# Recognition of the peptide chaperone PqqD by a helical minibinder

The target is PqqD, a peptide chaperone of pyrroloquinoline quinone biosynthesis, from Actinomycetes.

Target sequence: MDESSRPELTPHVRVTFDRVREQHLLLAPEAVSVLNPTGAAVLELCDGRRSVAEIVEELRGRYEHVPPDEVAQFLARLVGKRYLEVRDA

Starting binder, 92 residues: SERQRRKEDTFWQMLGAYLVWRREVREGPESLTLKQVEIALRELSGYYNEVSSFVDELPPEIREWAKRALRGVEEVYREAEALRRRLRREAQ

Predicted starting complex, target first:
């Protein structure tokens, strides 16, 4: 995924927090996946208004190591599953 | 509105709880304790009661999804009740 891309979660996908198991979840209509805290933080910034580069930079204020390639790979996998779309503006 | 956003958030919380418990009850019931099953029953019934109270107020595109999810919650709730009865018999 290009670092200038602006990812946005699709309307039928949401990030939530499971208080019973104390873990972040990625929800789709018939599927649930566990997210680590970094993955949840990345996706909470996927609002179509931030580039991948901007997402990485914002997270570096909160996390010691945020590898851009790993973030881009993670987001690309979710685009392939149709959980994200890319906005070009 | 803020009130509408809160109702939609509650629906998403219910969907999350439902999908997690559905997986646990159907795919890994042997790993669930009686205490965990009691938590599932309480959580599912609480969300069911809350979301069913406003489901017709949700946007049309979410409303039908929410109604299907409510039926799914009912199904998993009954499955969890059956599991609770089995675990109570085993524990005496």

The target site combines strands, bearing Arg14, Leu25, Leu27 and Val32, with loops, bearing His12, Arg21, Pro29 and Glu30. The binder meets it mainly through helix 1, with one tryptophan from helix 3. All structures and effects described here are computed, not measured. Each step is compared with the current lead, the best design up to that point.

## Step 1: p.Gly16Ala and p.Glu24Val

Were the binder to take on p.Gly16Ala and p.Glu24Val, the predicted result would be weaker binding. Both lie in helix 1. Ala16 rests against target Leu27, which glycine only grazed, but Val24 gives up the glutamate's packing and salt bridge with target Arg21. That loss may outweigh the added methyl group, though the replacements are not tested separately. The starting design remains the lead.

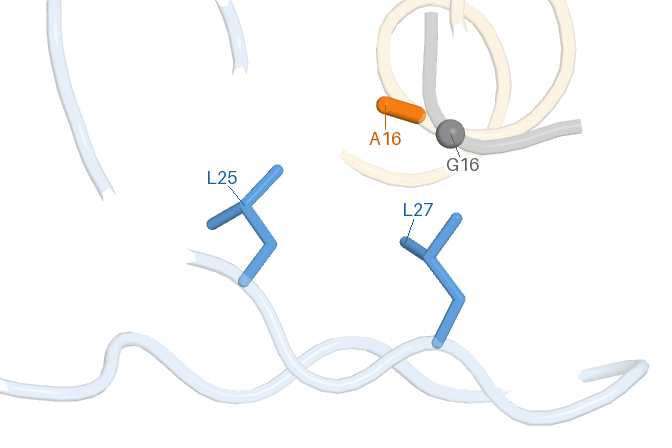
Binder p.Gly16Ala beside target Leu25 and Leu27, with the old side chain gray, the new one orange and target residues blue. In every panel, a dashed line is a polar contact in that particular model; some don't hold up in repeat predictions, and the text doesn't count them.

## Step 2: p.Val20Ala

According to the structural model, p.Val20Ala greatly decreases binding. The valine, in helix 1, lies against target Arg21 and Leu25; with alanine, the binder cannot be placed reliably. A lone methyl group is probably too small to cover this patch, and valine stays.

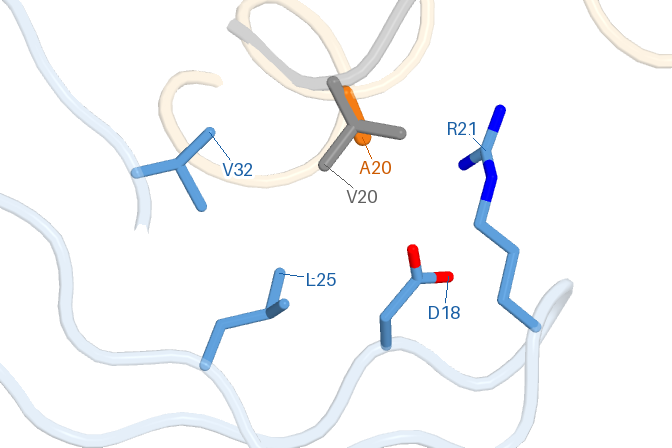
Binder p.Val20Ala near target Arg21, Leu25 and Val32.

## Step 3: p.Trp12Asp and p.Leu15Lys

The predicted effect of p.Trp12Asp with p.Leu15Lys is unfavorable. In helix 1, Asp12 trades the tryptophan's packing against target Arg14 for a salt bridge, and Lys15 leans on target Pro29, which leucine only brushed. Binder Glu8 also pairs with target Arg14. Exposed ion pairs may be poor compensation for two hydrophobic side chains. Neither replacement is kept.

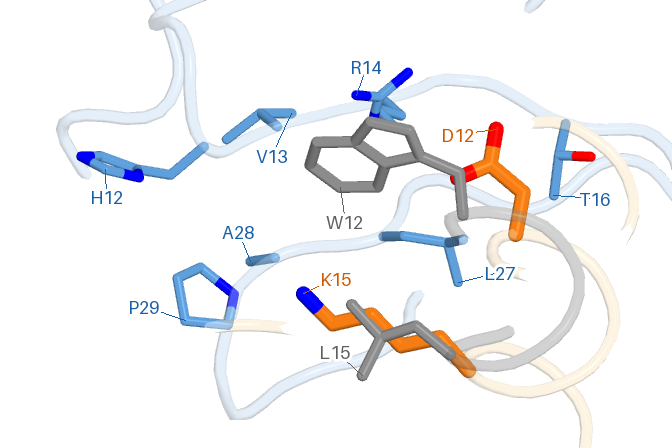
Binder p.Trp12Asp and p.Leu15Lys with target Arg14, Leu27 and Pro29.

## Step 4: p.Leu19Phe and p.Glu43Asp

For the variant with p.Leu19Phe and p.Glu43Asp, the computed verdict is a badly impaired binder. Leu19 in helix 1 sits against target Glu30 and Val32, while Glu43 in helix 2 skims target Val20. The variant's placement is uncertain, so neither the larger ring nor the shorter acid can be singled out. Both are discarded.

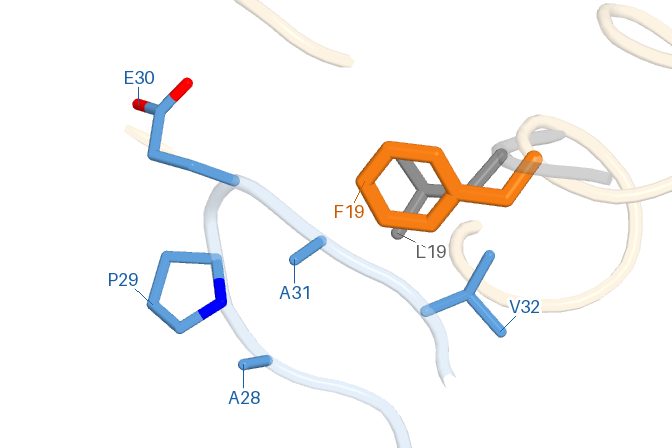
Binder p.Leu19Phe near target Glu30, Ala31 and Val32.

## Step 5: p.Glu64Gly

Predicted binding with p.Glu64Gly improves. This helix 3 position makes no lasting contact with the target as either residue, so the contacts do not explain the gain. The variant becomes the current lead.

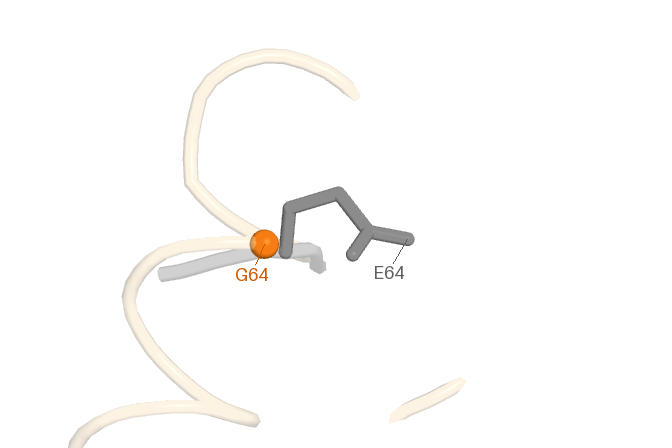
Binder p.Glu64Gly, with no target residue close enough to show.

## Step 6: p.Val20Leu and p.Glu81Ala

With p.Val20Leu and p.Glu81Ala, the expected result is an improvement in binding. Leu20 meets target Arg21, Leu25 and Val32, as valine does in the current lead, and its extra carbon may fill that patch better. Position 81, in helix 3, stays off the interface, but its share of the gain is unknown.

Nearby, binder Gln13 gains hydrogen bonds to the backbone of target Phe17 and Arg19, and binder Leu15 reaches target Leu27, while binder Trp12 and Trp21 shed some packing. Both replacements are carried forward.

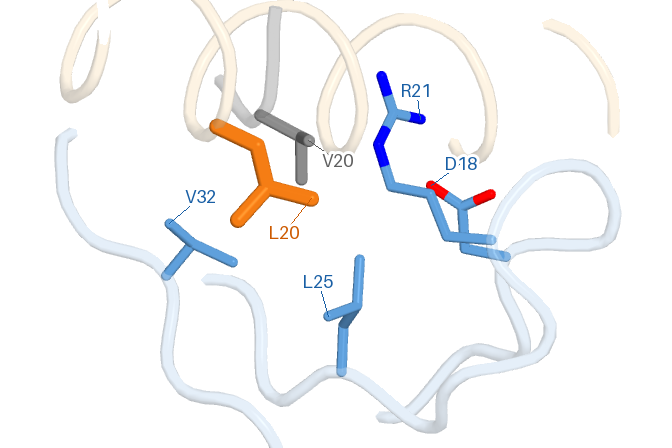
Binder p.Val20Leu with target Arg21, Leu25 and Val32.

## Step 7: p.Tyr47Ile

In the model, p.Tyr47Ile decreases binding. The helix 2 tyrosine just reaches target Val20, and the shorter isoleucine does not. Binder Glu24 and Arg68 gain salt bridges, but binder Gln13 loses its backbone hydrogen bonds. The tyrosine may help position the binder, and it is retained.

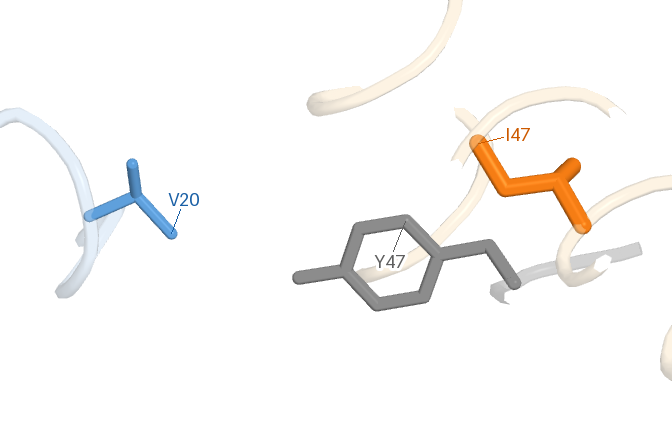
Binder p.Tyr47Ile near target Val20.

## Step 8: p.Leu19Phe and p.Arg22Tyr

The computed effect of p.Leu19Phe with p.Arg22Tyr is strongly unfavorable. Phe19 keeps the leucine's partners and adds target Ala31. Tyr22, a turn further along helix 1, loses the arginine's salt bridge and backbone hydrogen bond with target Glu30, and binder Gln13 lets go of the target backbone. The missing positive charge is a plausible cause, but phenylalanine also figures in the poor prediction of step 4. The lead is unchanged.

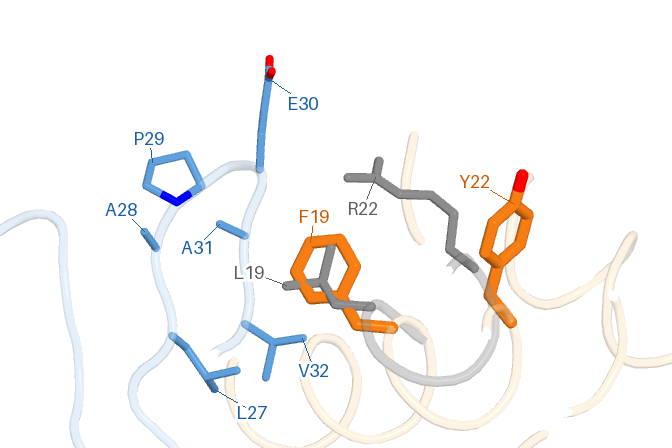
Binder p.Leu19Phe and p.Arg22Tyr near target Glu30, Ala31 and Val32.

## Step 9: p.Val25Ile

The p.Val25Ile variant is predicted to be an impaired binder. Neither side chain at this helix 1 position holds the target. Elsewhere, packing is rearranged, binder Glu43 loses its salt bridge with target Arg21, and binder Gln13 releases target Arg19. The added bulk may act indirectly by shifting the helices. Valine stays.

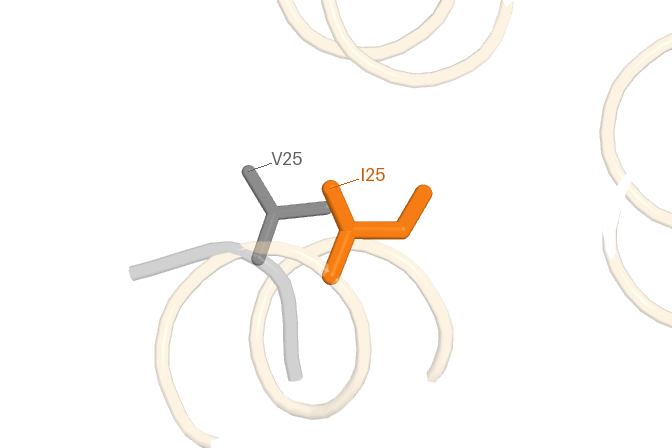
Binder p.Val25Ile, with no target residue within drawing range.

## Step 10: p.Pro59Ser and p.Glu74Arg

Modelled binding with p.Pro59Ser and p.Glu74Arg holds about level. Position 59 lies in a loop and position 74 in helix 3, and neither engages the target before or after, which may explain why even a charge reversal is tolerated. The pair is not adopted.

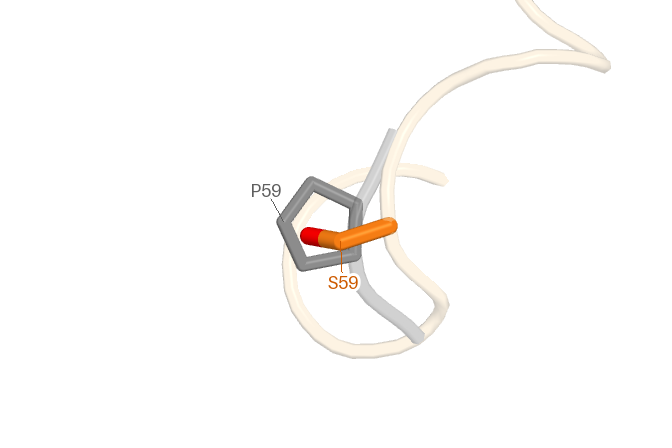
Binder p.Pro59Ser, with no target residue near enough to appear.

## Step 11: p.Arg22Phe and p.Arg23Ser

Were the binder to acquire p.Arg22Phe and p.Arg23Ser, a large loss of binding would be expected. In helix 1, Arg22 holds both the side chain and backbone of target Glu30, and Arg23 donates a hydrogen bond to the backbone of target Val32. Phenylalanine cannot form such bonds, serine is probably too short, and neither maintains contact. Both arginines remain.

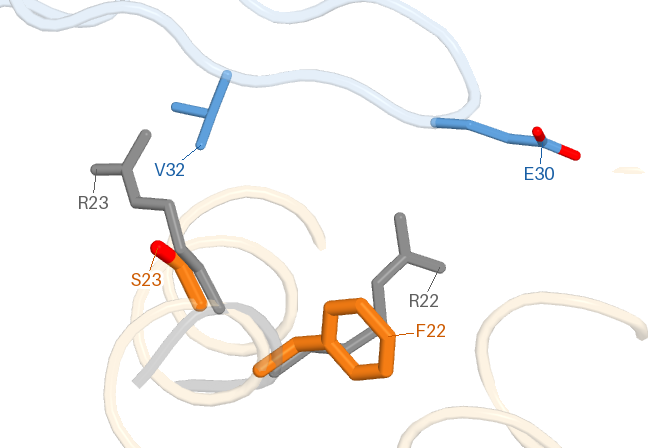
Binder p.Arg22Phe and p.Arg23Ser near target Glu30 and Val32.

## Step 12: p.Gln13His

The model indicates that p.Gln13His decreases binding. The helix 1 glutamine hydrogen-bonds to the backbone of target Phe17 and Arg19 and also lies against the latter. Histidine only brushes target Thr16 and Phe17. Its rigid ring apparently cannot match the reach and geometry of the flexible amide, so glutamine is kept.

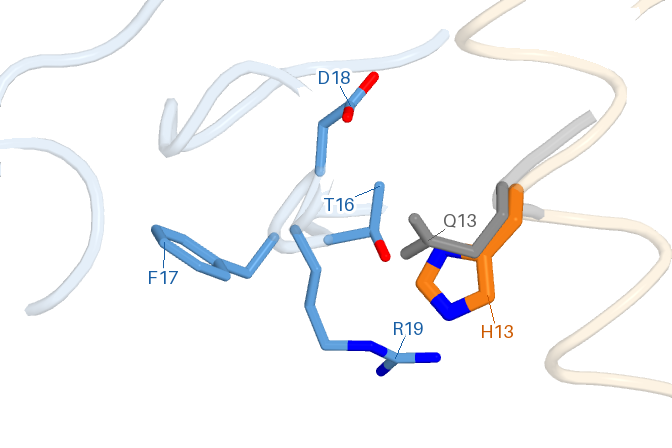
Binder p.Gln13His with target Thr16, Phe17 and Arg19.

## Step 13: p.Leu19Ile and p.Glu43Leu

The predicted effect of p.Leu19Ile with p.Glu43Leu is severely unfavorable, and no dependable binding arrangement emerges. Isoleucine changes the shape presented to target Glu30 and Val32, while Leu43 lacks the charge that pairs with target Arg21 in the current lead. Either could be responsible, and neither is kept.

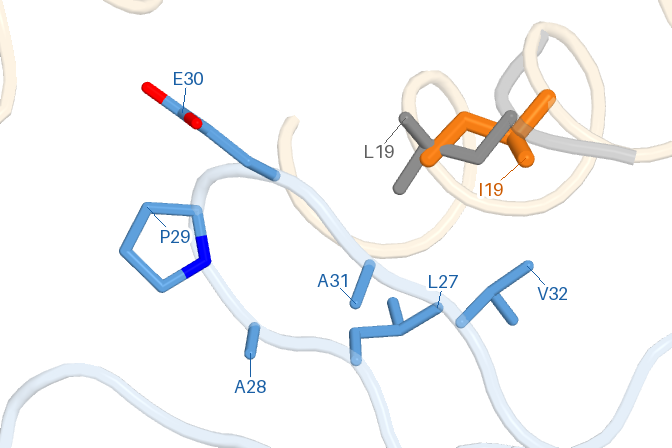
Binder p.Leu19Ile near target Glu30, Ala31 and Val32.

## Step 14: p.Pro59Ser and p.Glu61Leu

For p.Pro59Ser with p.Glu61Leu, the computed verdict is an improved binder. Neither the loop serine nor the helix 3 leucine settles against the target, so the effect is presumably indirect. Binder Asp9 gains a salt bridge with target Arg14, binder Trp12 regains target Leu27, and binder Leu15 moves from there to target Pro29. Binder Gln13 loses its bond to target Arg19.

The level result with Ser59 in step 10 hints that Leu61 matters more, but neither is tested alone. Both enter the current lead.

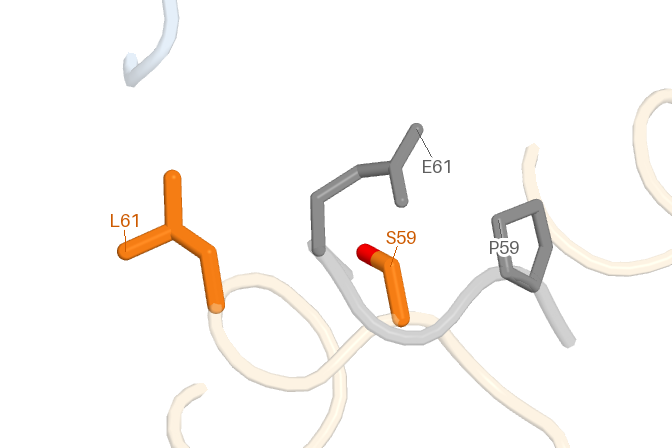
Binder p.Glu61Leu and p.Pro59Ser, with no target residue close enough to show.

## Step 15: p.Leu20Arg and p.Trp65Lys

Predicted binding with p.Leu20Arg and p.Trp65Lys worsens sharply, and the model cannot seat the binder with confidence. Arg20 would bring positive charge to a largely nonpolar patch beside target Arg21. Lys65 removes the helix 3 ring that covers target His12 and Pro29. Both changes could be costly, and the lead stands.

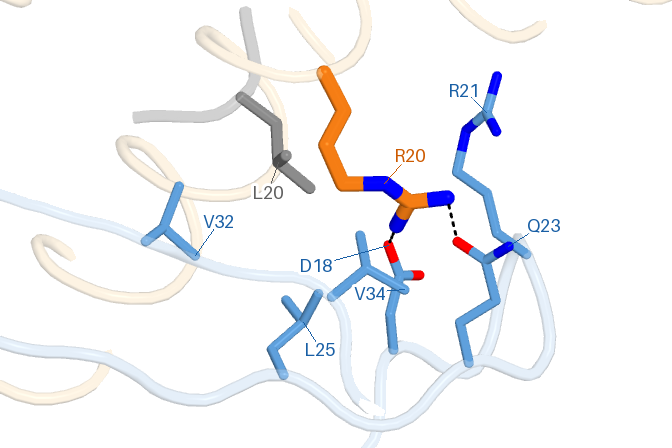
Binder p.Leu20Arg near target Arg21, Leu25 and Val32.

## Step 16: p.Asp9Glu and p.Leu20Glu

With p.Asp9Glu and p.Leu20Glu, the expected result is a large loss of binding, again without a reliable placement. Position 9, in helix 1, keeps the charge that pairs with target Arg14 but grows longer. Glu20 is the likelier cause: although it could complement target Arg21, it would set a carboxylate against target Leu25 and Val32. Neither is adopted.

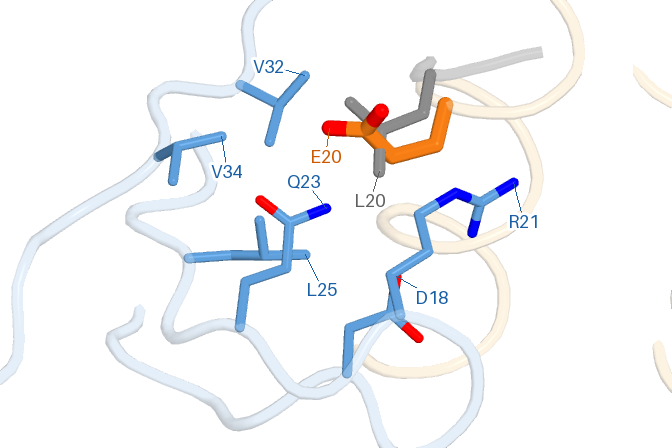
Binder p.Leu20Glu near target Arg21, Leu25 and Val32.

## Step 17: p.Leu15Asn

According to the model, p.Leu15Asn greatly decreases binding. Asparagine exchanges the leucine's packing against target Pro29 for hydrogen bonds to the backbone of target Ala28 and Pro29. Binder Asp9 and Glu43 lose their salt bridges, and binder Gln13 its bond to target Phe17. The new polar bonds may draw helix 1 out of position, and they seem not to repay the lost nonpolar contact. Leucine stays.

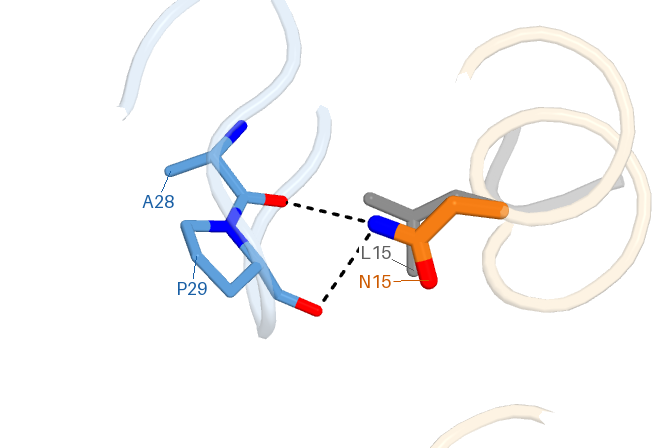
Binder p.Leu15Asn with target Ala28 and Pro29.

## The resulting design

The best design is the lead from step 14, carrying p.Val20Leu, p.Pro59Ser, p.Glu61Leu, p.Glu64Gly and p.Glu81Ala. It is predicted to bind far better than the starting design, with a confidently modelled interface, although only Leu20 among the replacements contacts the target directly.

Final sequence: SERQRRKEDTFWQMLGAYLLWRREVREGPESLTLKQVEIALRELSGYYNEVSSFVDELSPLIRGWAKRALRGVEEVYREAAALRRRLRREAQ

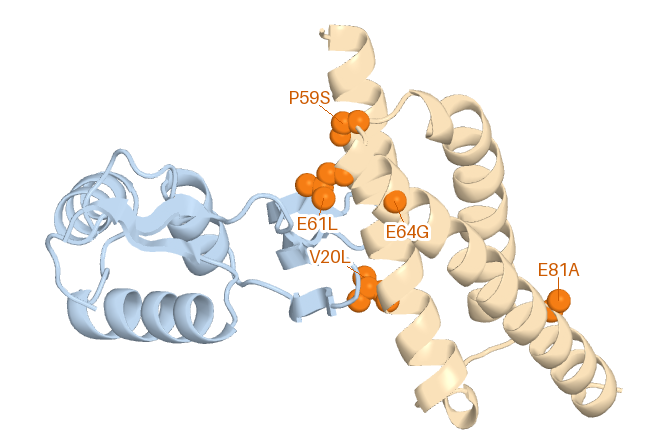
The final complex, with the target pale blue, the binder pale orange and the side chains that differ from the start as orange spheres.

## What PqqD asks of a binder

The predictions favor a hydrophobic face on helix 1. Binder position 20 has the clearest need: an aliphatic side chain larger than alanine, leucine in the best design, against target Arg21, Leu25 and Val32. Binder Leu15 covers target Pro29, Leu19 covers target Glu30 to Val32, and Trp12 covers target Arg14 and Leu27. From helix 3, Trp65 lies over target His12 and Pro29.

Around this face, the favored design matches charges, pairing binder Asp9, Arg22 and Glu43 with target Arg14, Glu30 and Arg21, respectively. The long side chains of binder Gln13 and Arg23 reach the backbone of target Phe17 and Val32.

The models argue against shrinking or charging binder position 20, making position 15 polar, or replacing Gln13 with histidine or Val25 or Tyr47 with isoleucine. Changes to binder Trp12, Leu19, Arg22, Arg23, Glu43 and Trp65 also fare poorly, though only ever tested in pairs. Positions off the interface, particularly near the start of helix 3, offer room for predicted gains, whereas a new salt bridge or hydrogen bond appears to be a poor trade for hydrophobic packing.